Target, a bacterial Pleckstrin homology domain-containing protein: MAYVKYKELTKYFNFNKEIEIKELPKYVLDYVNDNEKIYKAYKTKRDKAVFTDKRMILFDVSVLSTVKKIHIIPYKSISTAAISFKPTKSSIFISFDSGYQMRLDFINQNADSKTELRKLYSKIMDSIL

Starting nanobody, numbered sequentially along the chain: QVQLQQSGGGLVQAGGSLRLSCAASGRTSRVYVVGWFRQAPGKEREFVGGINFILDTITYADSVRGRFTISRDDAKATVYLQMNSLKPEDTAVYYCATNSYYIRGYSAAFFEIWGQGTQVTVSS

Modelled complex:
């Protein structure tokens, strides 16, 4: 069974800032199905991330990348999760049914963005029940 | 939250024209897609046309293509449905609809926020 260390994905995908749906490029929208709701979108260190009603999609297809990757993480594959809040950084810890583990690091956090992240976390957890 | 207020409609003779309005209020920055639907007595609610502000696209049902036109006034946060060359079969209650989330599809089941409805009656 393969094990993904906490920092391997976050090394490429620090969640710098929530962005508006209008700011999403077409290639991101092309990966979202017609019957799929977009809850939140983020600018990450390398590209974009989208949280839908079914899955998280982590994009790494910037023109500067030598390796083009799109990671699709269905919420139904999540076994357990935890969230932590530090003064300027929040993290979501995820364990998958496969035994893989992941950490999502949200930086540049303040009181408002923590509130929005808490709401997103609740929506994700609703999706795994 | 977003609320939708409809206006326009009424009675018109076949071949005539009407313009329906759908004015959004509240958090109008969250209005990504507006769909127009209609429901005739004894029938299911059907898609008429819609506008997607994210993709800058307008889509029409085949039954109204070439006769109906969707437009917008961003300053008034209002979407219009211009209905030309009206036929008796266009008689229905017309609804506009939107969501607080982005969703691309136009199935009526996807829409959570609805206007109050506007009667359009086309006499022969």
């Amino acid at each position: 069974m393969a094990y993904v260390k906490y920092k391997e994905l976050t090394k490429y995908f620090n969640f710098n800032k929530e962005i508006e749906i209008k700011e999403l490029p077409k290639y991101v929208l092309d990966y979202v199905n017609d019957n799929e709701k977009i809850y939140k979108a983020y600018k990450t260190k390398r590209d974009k991330a989208v949280f839908t009603d079914k899955r998280m999609i982590l994009f790494d297809v910037s023109v500067l990348s030598t390796v083009k990757k799109i990671h699709i993480i269905p919420y139904k594959s999540i076994s357990t999760a935890a969230i932590s809040f530090k003064p300027t950084k929040s993290s979501i810890f995820i364990s998958f049914d496969s035994g893989y583990q992941m950490r999502l690091d949200f930086i540049n956090q303040n009181a408002d963005s923590k509130t929005e992240l808490r709401k997103l976390y609740s929506k994700i957890m609703d999706s795994i029940l | 939250q977003v609320q939708l207020q409809q206006s326009g409609g009424g009675l018109v003779q076949a071949g005539g024209s009407l313009r329906l309005s759908c004015a959004a209020s509240g958090r109008t920055s969250r209005v990504y897609v507006v769909g127009w639907f209609r429901q005739a007595p004894g029938k299911e609610r059907e898609f008429v046309g819609g506008i997607n502000f994210i993709l800058d696209t307008i889509t029409y049902a085949d039954s109204v293509r070439g006769r109906f036109t969707i437009s917008r006034d961003d300053a008034k946060a209002t979407v219009y449905l211009q209905m030309n060359s009206l036929k008796p079969e266009d008689t229905a209650v017309y609804y506009c609809a939107t969501n607080s989330y982005y969703i691309r599809g136009y199935s009526a089941a996807f829409f959570e926020i609805w206007g109050q409805g506007t009667q359009v009656t086309v006499s022969s």

Every structure and binding outcome here is a computed prediction, not a measurement.

## Variant 1

Q: In the binder's CDR3, Y101 lies against target K37, F110 against N35, and E112 forms a salt bridge with K37. What do Y101P, F110L and E112L do together?

A: Predicted binding is greatly reduced, so the starting design remains the current lead. No reliable bound arrangement emerges. Losing aromatic rings and a charge pair may both matter, but their effects cannot be separated.

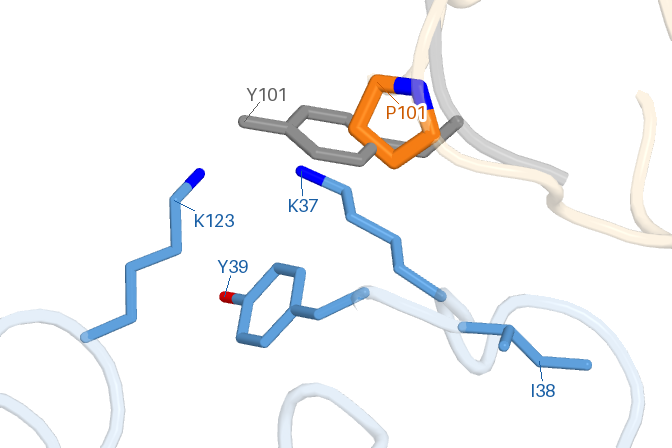
Y101P is shown near target K37, I38, Y39 and K123, with the old side chain gray, the new one orange and target residues blue. The close-ups each come from a single predicted structure, whose polar contacts are dashed; only those that persist from model to model count as bonds in the text.

## Variant 2

Q: Binder R104 and G105 hydrogen-bond to the backbone of target D34. R104 also bonds to the L29 backbone and pairs with D34's charge, while binder E112 pairs with K37. How do R104F, G105D and E112G fare?

A: They are expected to hurt badly and are dropped. The binder cannot be placed with confidence, perhaps because the mutations remove both salt bridges and put an acid beside D34.

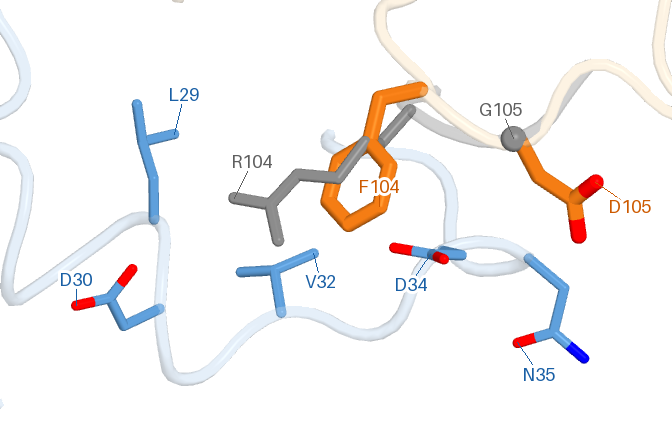
R104F and G105D are laid onto the earlier pose near target L29, D34 and N35.

## Variant 3

Q: Binder Y102 rests on target I21 and I38 and shares a backbone hydrogen bond with I38. What follows from Y102H?

A: Predicted binding is reduced, and tyrosine stays. The variant's placement is uncertain, but a smaller, more polar ring probably suits these isoleucines less well.

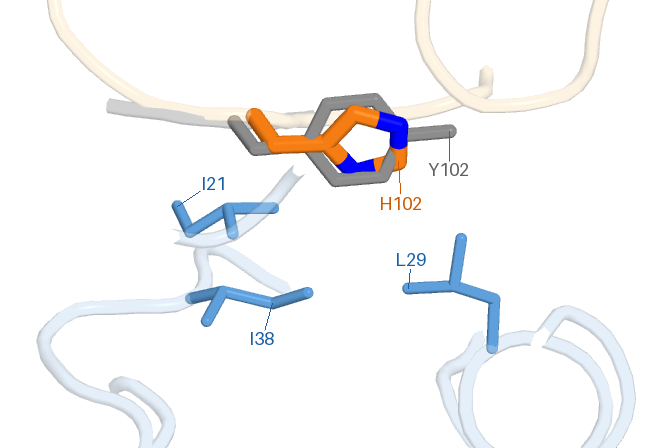
Y102H appears beside target I21, L29 and I38.

## Variant 4

Q: Binder I54, in CDR2, touches target I21 and K22, while Y102 covers I21 and I38. What if I54N accompanies Y102H?

A: Predicted binding is sharply reduced, and neither is kept. No dependable pose is found. The loss exceeds that of Y102H alone, suggesting that a polar residue at 54 further weakens the nonpolar cover over I21.

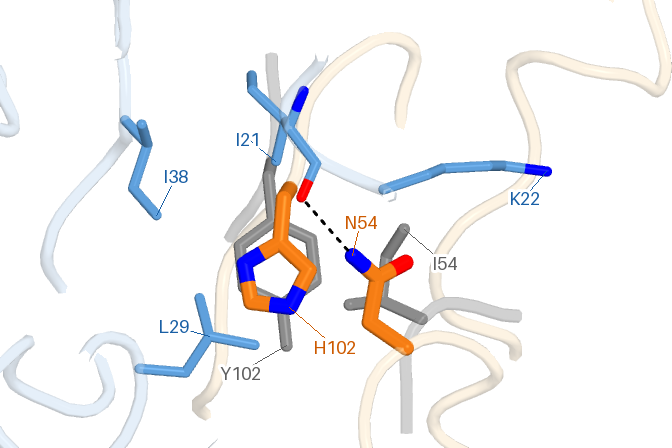
Y102H and I54N are drawn with target I21, K22 and I38.

## Variant 5

Q: Binder I54 contacts target I21 and K22, and its neighbor L55 only grazes L29. What is the effect of I54T with L55Y?

A: The pair is expected to hurt greatly, so the current lead stands. With no trustworthy pose, the cause is open: threonine offers less nonpolar surface, and tyrosine may be too bulky.

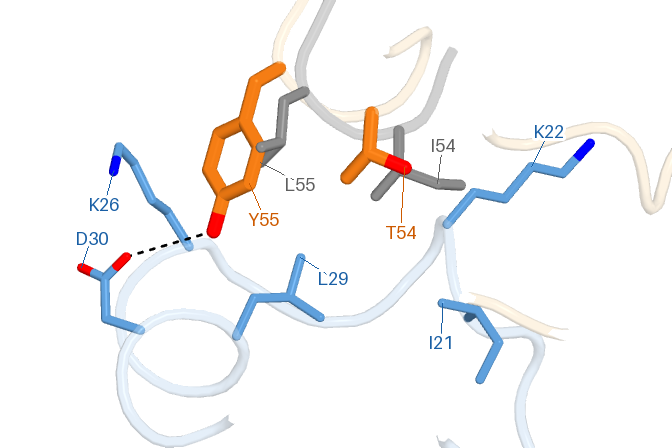
I54T and L55Y appear near target I21, K22 and L29.

## Variant 6

Q: Binder Y101 leans on target K37. What does Y101Q do alone?

A: Predicted binding is reduced, and the mutation is discarded. Q101 touches target Y39 instead. Binder I103 gains K37, while R104 loses its backbone bond and salt bridge to D34 and pairs with target D30. The ring on K37 may therefore help position the whole loop.

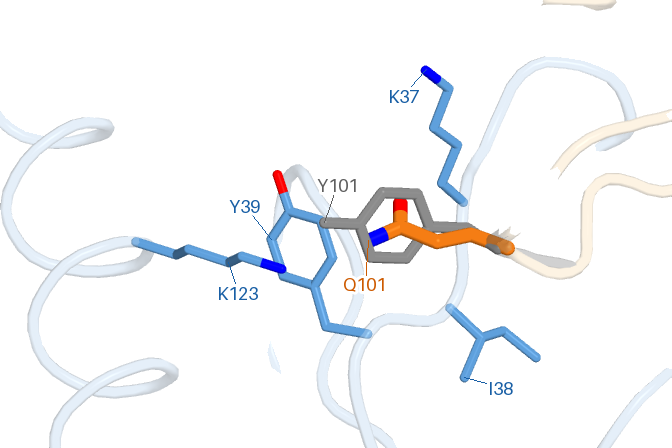
Y101Q is shown with target K37, I38, Y39 and K123.

## Variant 7

Q: Binder F110 sits against target N35. How does F110Y compare?

A: Predicted binding is essentially unchanged, and phenylalanine stays. Y110 still meets N35, and its hydroxyl seems to add little. Binder R104 loses its backbone bond to target D34 without evident cost.

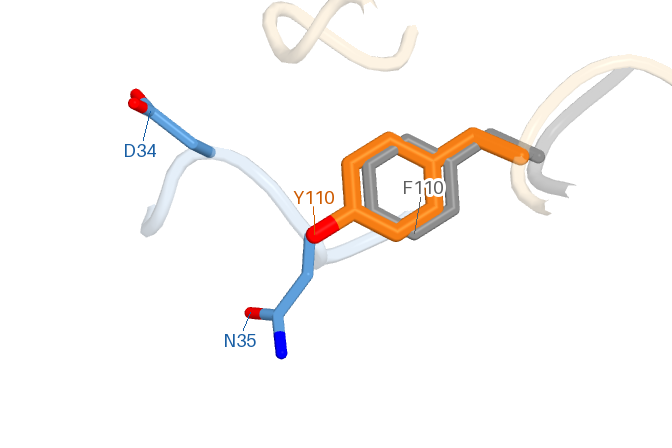
F110Y is drawn beside target D34 and N35.

## Variant 8

Q: Binder I103, in CDR3, lies along target loop residues N35 and E36. What comes of I103L?

A: It is expected to help, and this variant becomes the current lead. L103 keeps those contacts and also reaches K37, although binder R104 loses its backbone bond to D34. Leucine's different branching may fit this stretch more closely.

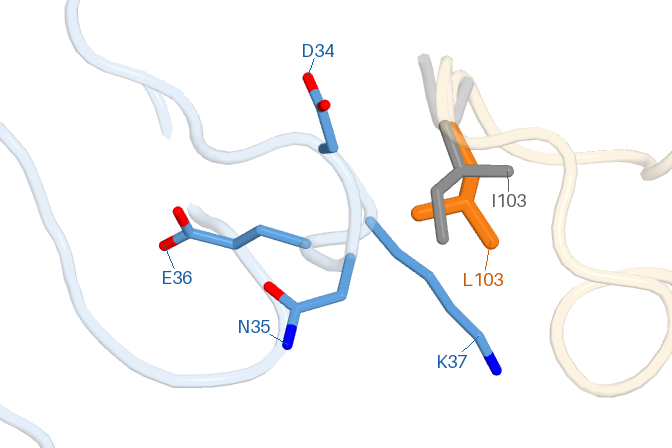
I103L appears with target D34, N35, E36 and K37.

## Variant 9

Q: Binder N99 has no stable target contact, and L103 touches target N35, E36 and K37. Binder R104 bonds to the V32 backbone and forms a salt bridge with D34. What do N99P, L103V and R104K yield?

A: Predicted binding is improved, and all three enter the current lead. V103 retains N35 and K37. K104 lacks the salt bridge but rests on D34 and bonds to the backbones of L29, V32 and D34. Binder L55 gains L29, and binder R30 no longer sits near the like-charged target K40. P99 makes no steady contact but might stiffen CDR3. No single mutation can be credited.

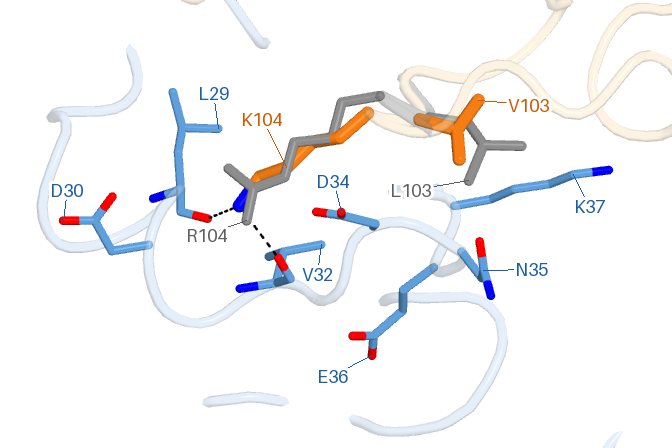
R104K and L103V are shown near target L29, V32, D34, N35 and K37.

## Variant 10

Q: Binder R30, in CDR1, brushes target E20. Binder I54 now covers I21, K22 and L29, and V103 meets N35 and K37. How do R30E, I54V and V103Y perform?

A: Together they are expected to hurt, and none is retained. E30 has no steady partner, V54 loses I21, and Y103 loses K37. Binder K104 trades its bonds to the L29 and D34 backbones for a D34 salt bridge. Valine may be too short at 54, or tyrosine too large at 103.

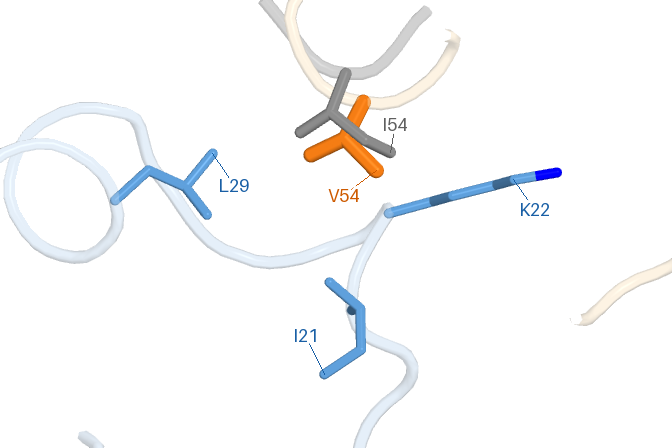
I54V is drawn with target I21, K22 and L29.

## Variant 11

Q: Binder Y101 now contacts target K37, I38, Y39 and K123, hydrogen-bonding to K123. Binder Y102 covers I21 and I38, and F110 meets N35. What happens with Y101T, Y102W and F110Y?

A: Predicted binding is greatly reduced, leaving the current lead in place. No convincing complex emerges. Since F110Y was neutral earlier, the likelier causes are the lost ring at 101 and the enlarged one at 102.

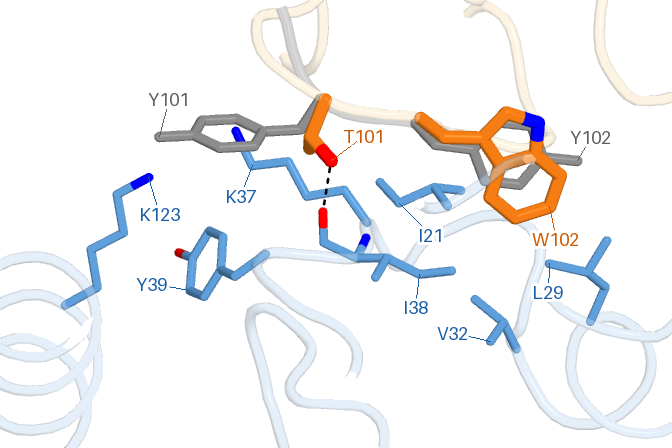
Y102W and Y101T appear among target I21, K37, I38, Y39 and K123.

## Variant 12

Q: Binder R30 skims target E20, Y102 rests on I21 and I38, and V103 touches N35 and K37. What do R30S, Y102F and V103S bring?

A: The set is expected to hurt and is dropped. F102 preserves tyrosine's contacts, and S30 has no lasting ones. S103 merely grazes D34 and E36, and binder K104 loses its backbone bond to D34. Weaker packing at 103 is a plausible cause, though not an isolated one.

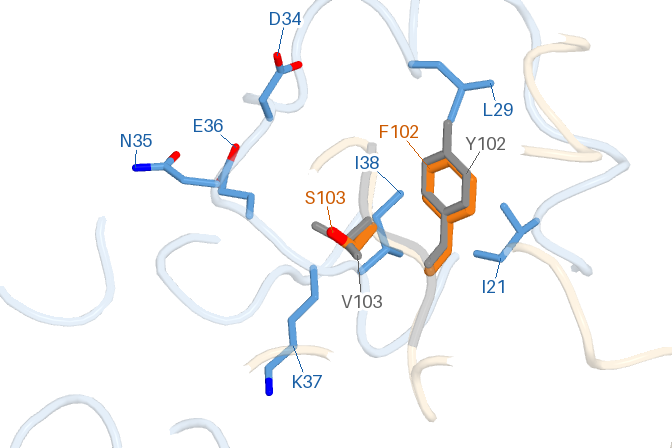
Y102F and V103S are shown with target I21, N35, K37 and I38.

## Variant 13

Q: Binder I54 covers target I21, K22 and L29. Binder K104 bonds to the backbones of L29, V32 and D34, and G105 to that of D34. What results from I54L, K104R and G105D?

A: Predicted binding is reduced, so the current lead holds. The backbone bonds survive, R104 adds a D34 salt bridge, and D105 touches N35, but binder L54 and L55 both lack contact with L29. That loss, or an acid near D34, may outweigh the gains.

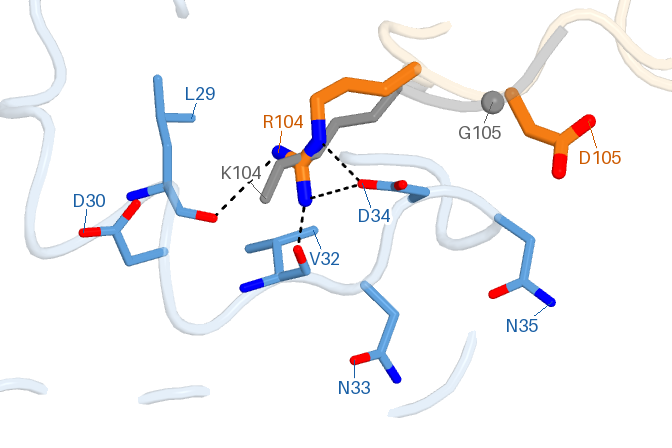
K104R and G105D appear beside target L29, V32, D34 and N35.

## Variant 14

Q: Binder Y32, in CDR1, touches target I21, and G105 shares a backbone bond with D34. How do Y32W and G105S fare?

A: They are expected to help, and both join the current lead. W32 stays on I21. S105 keeps the backbone bond while also contacting and hydrogen-bonding to N35. Binder F110 gains K37, and L55 loses L29. The new hydrogen bond, the broader ring or both may be responsible.

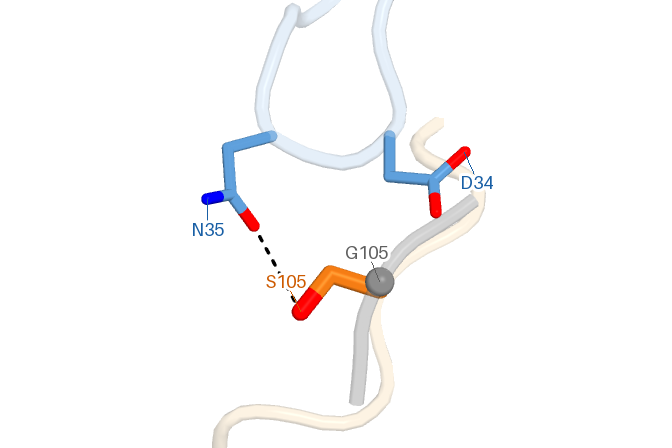
G105S is drawn with target D34 and N35.

## Variant 15

Q: Binder W32 contacts target I21, and Y102 spans I21 and I38. What do W32Y and Y102L do?

A: Predicted binding is reduced, and neither is adopted. Y32 still meets I21. L102 keeps I21 and the backbone bond to I38 but no longer packs against I38, and binder I54 loses L29. Smaller side chains at either mutated position may cover this patch less fully.

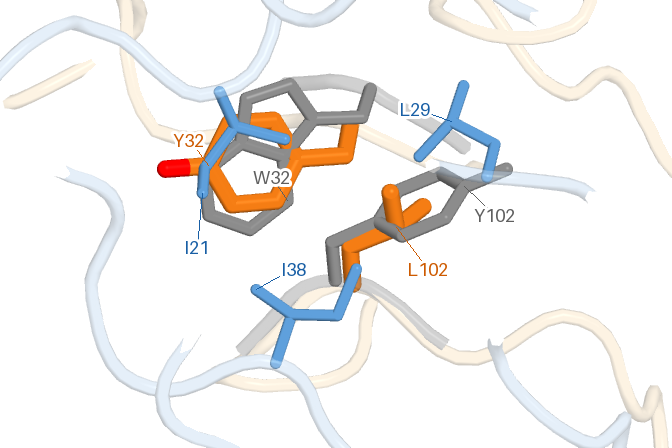
Y102L and W32Y are shown near target I21, L29 and I38.

## What the target favors

The best design is variant 14, which carries Y32W, N99P, I103V, R104K and G105S. Its predicted binding is greatly improved over the start, and its interface is modeled with confidence.

Final sequence: QVQLQQSGGGLVQAGGSLRLSCAASGRTSRVWVVGWFRQAPGKEREFVGGINFILDTITYADSVRGRFTISRDDAKATVYLQMNSLKPEDTAVYYCATPSYYVKSYSAAFFEIWGQGTQVTVSS

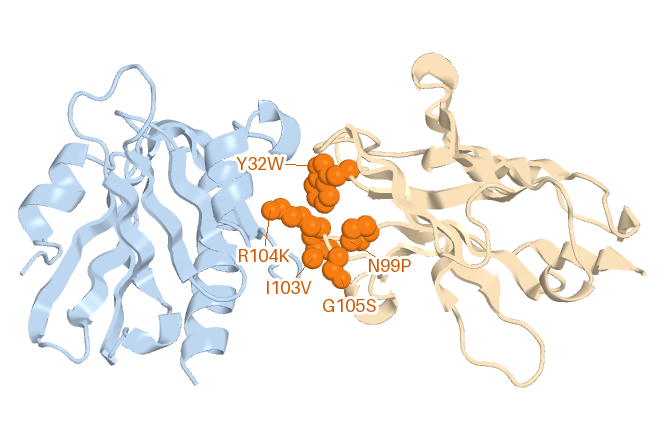
The final complex shows the target in pale blue and the binder in pale orange, with side chains that differ from the start as orange spheres.

The predictions favor nonpolar cover over target I21, L29 and I38, supplied by binder W32, I54 and Y102. They also favor tyrosine at binder position 101, lying across target K37 to Y39 and bonding to K123.

Along the target loop from V32 to K37, they favor a modest aliphatic residue at binder position 103, lysine at 104 to reach the target backbone, serine at 105 to bond with N35, and phenylalanine or tyrosine at 110. A salt bridge to D34 appears dispensable.

They disfavor losing the ring at 101 and placing histidine at 102. Polar residues at 54, serine or tyrosine at 103, and aspartate at 105 also look best avoided. These last cautions, like the preferences at 32, 104 and 105, rest on combined mutations and are less certain.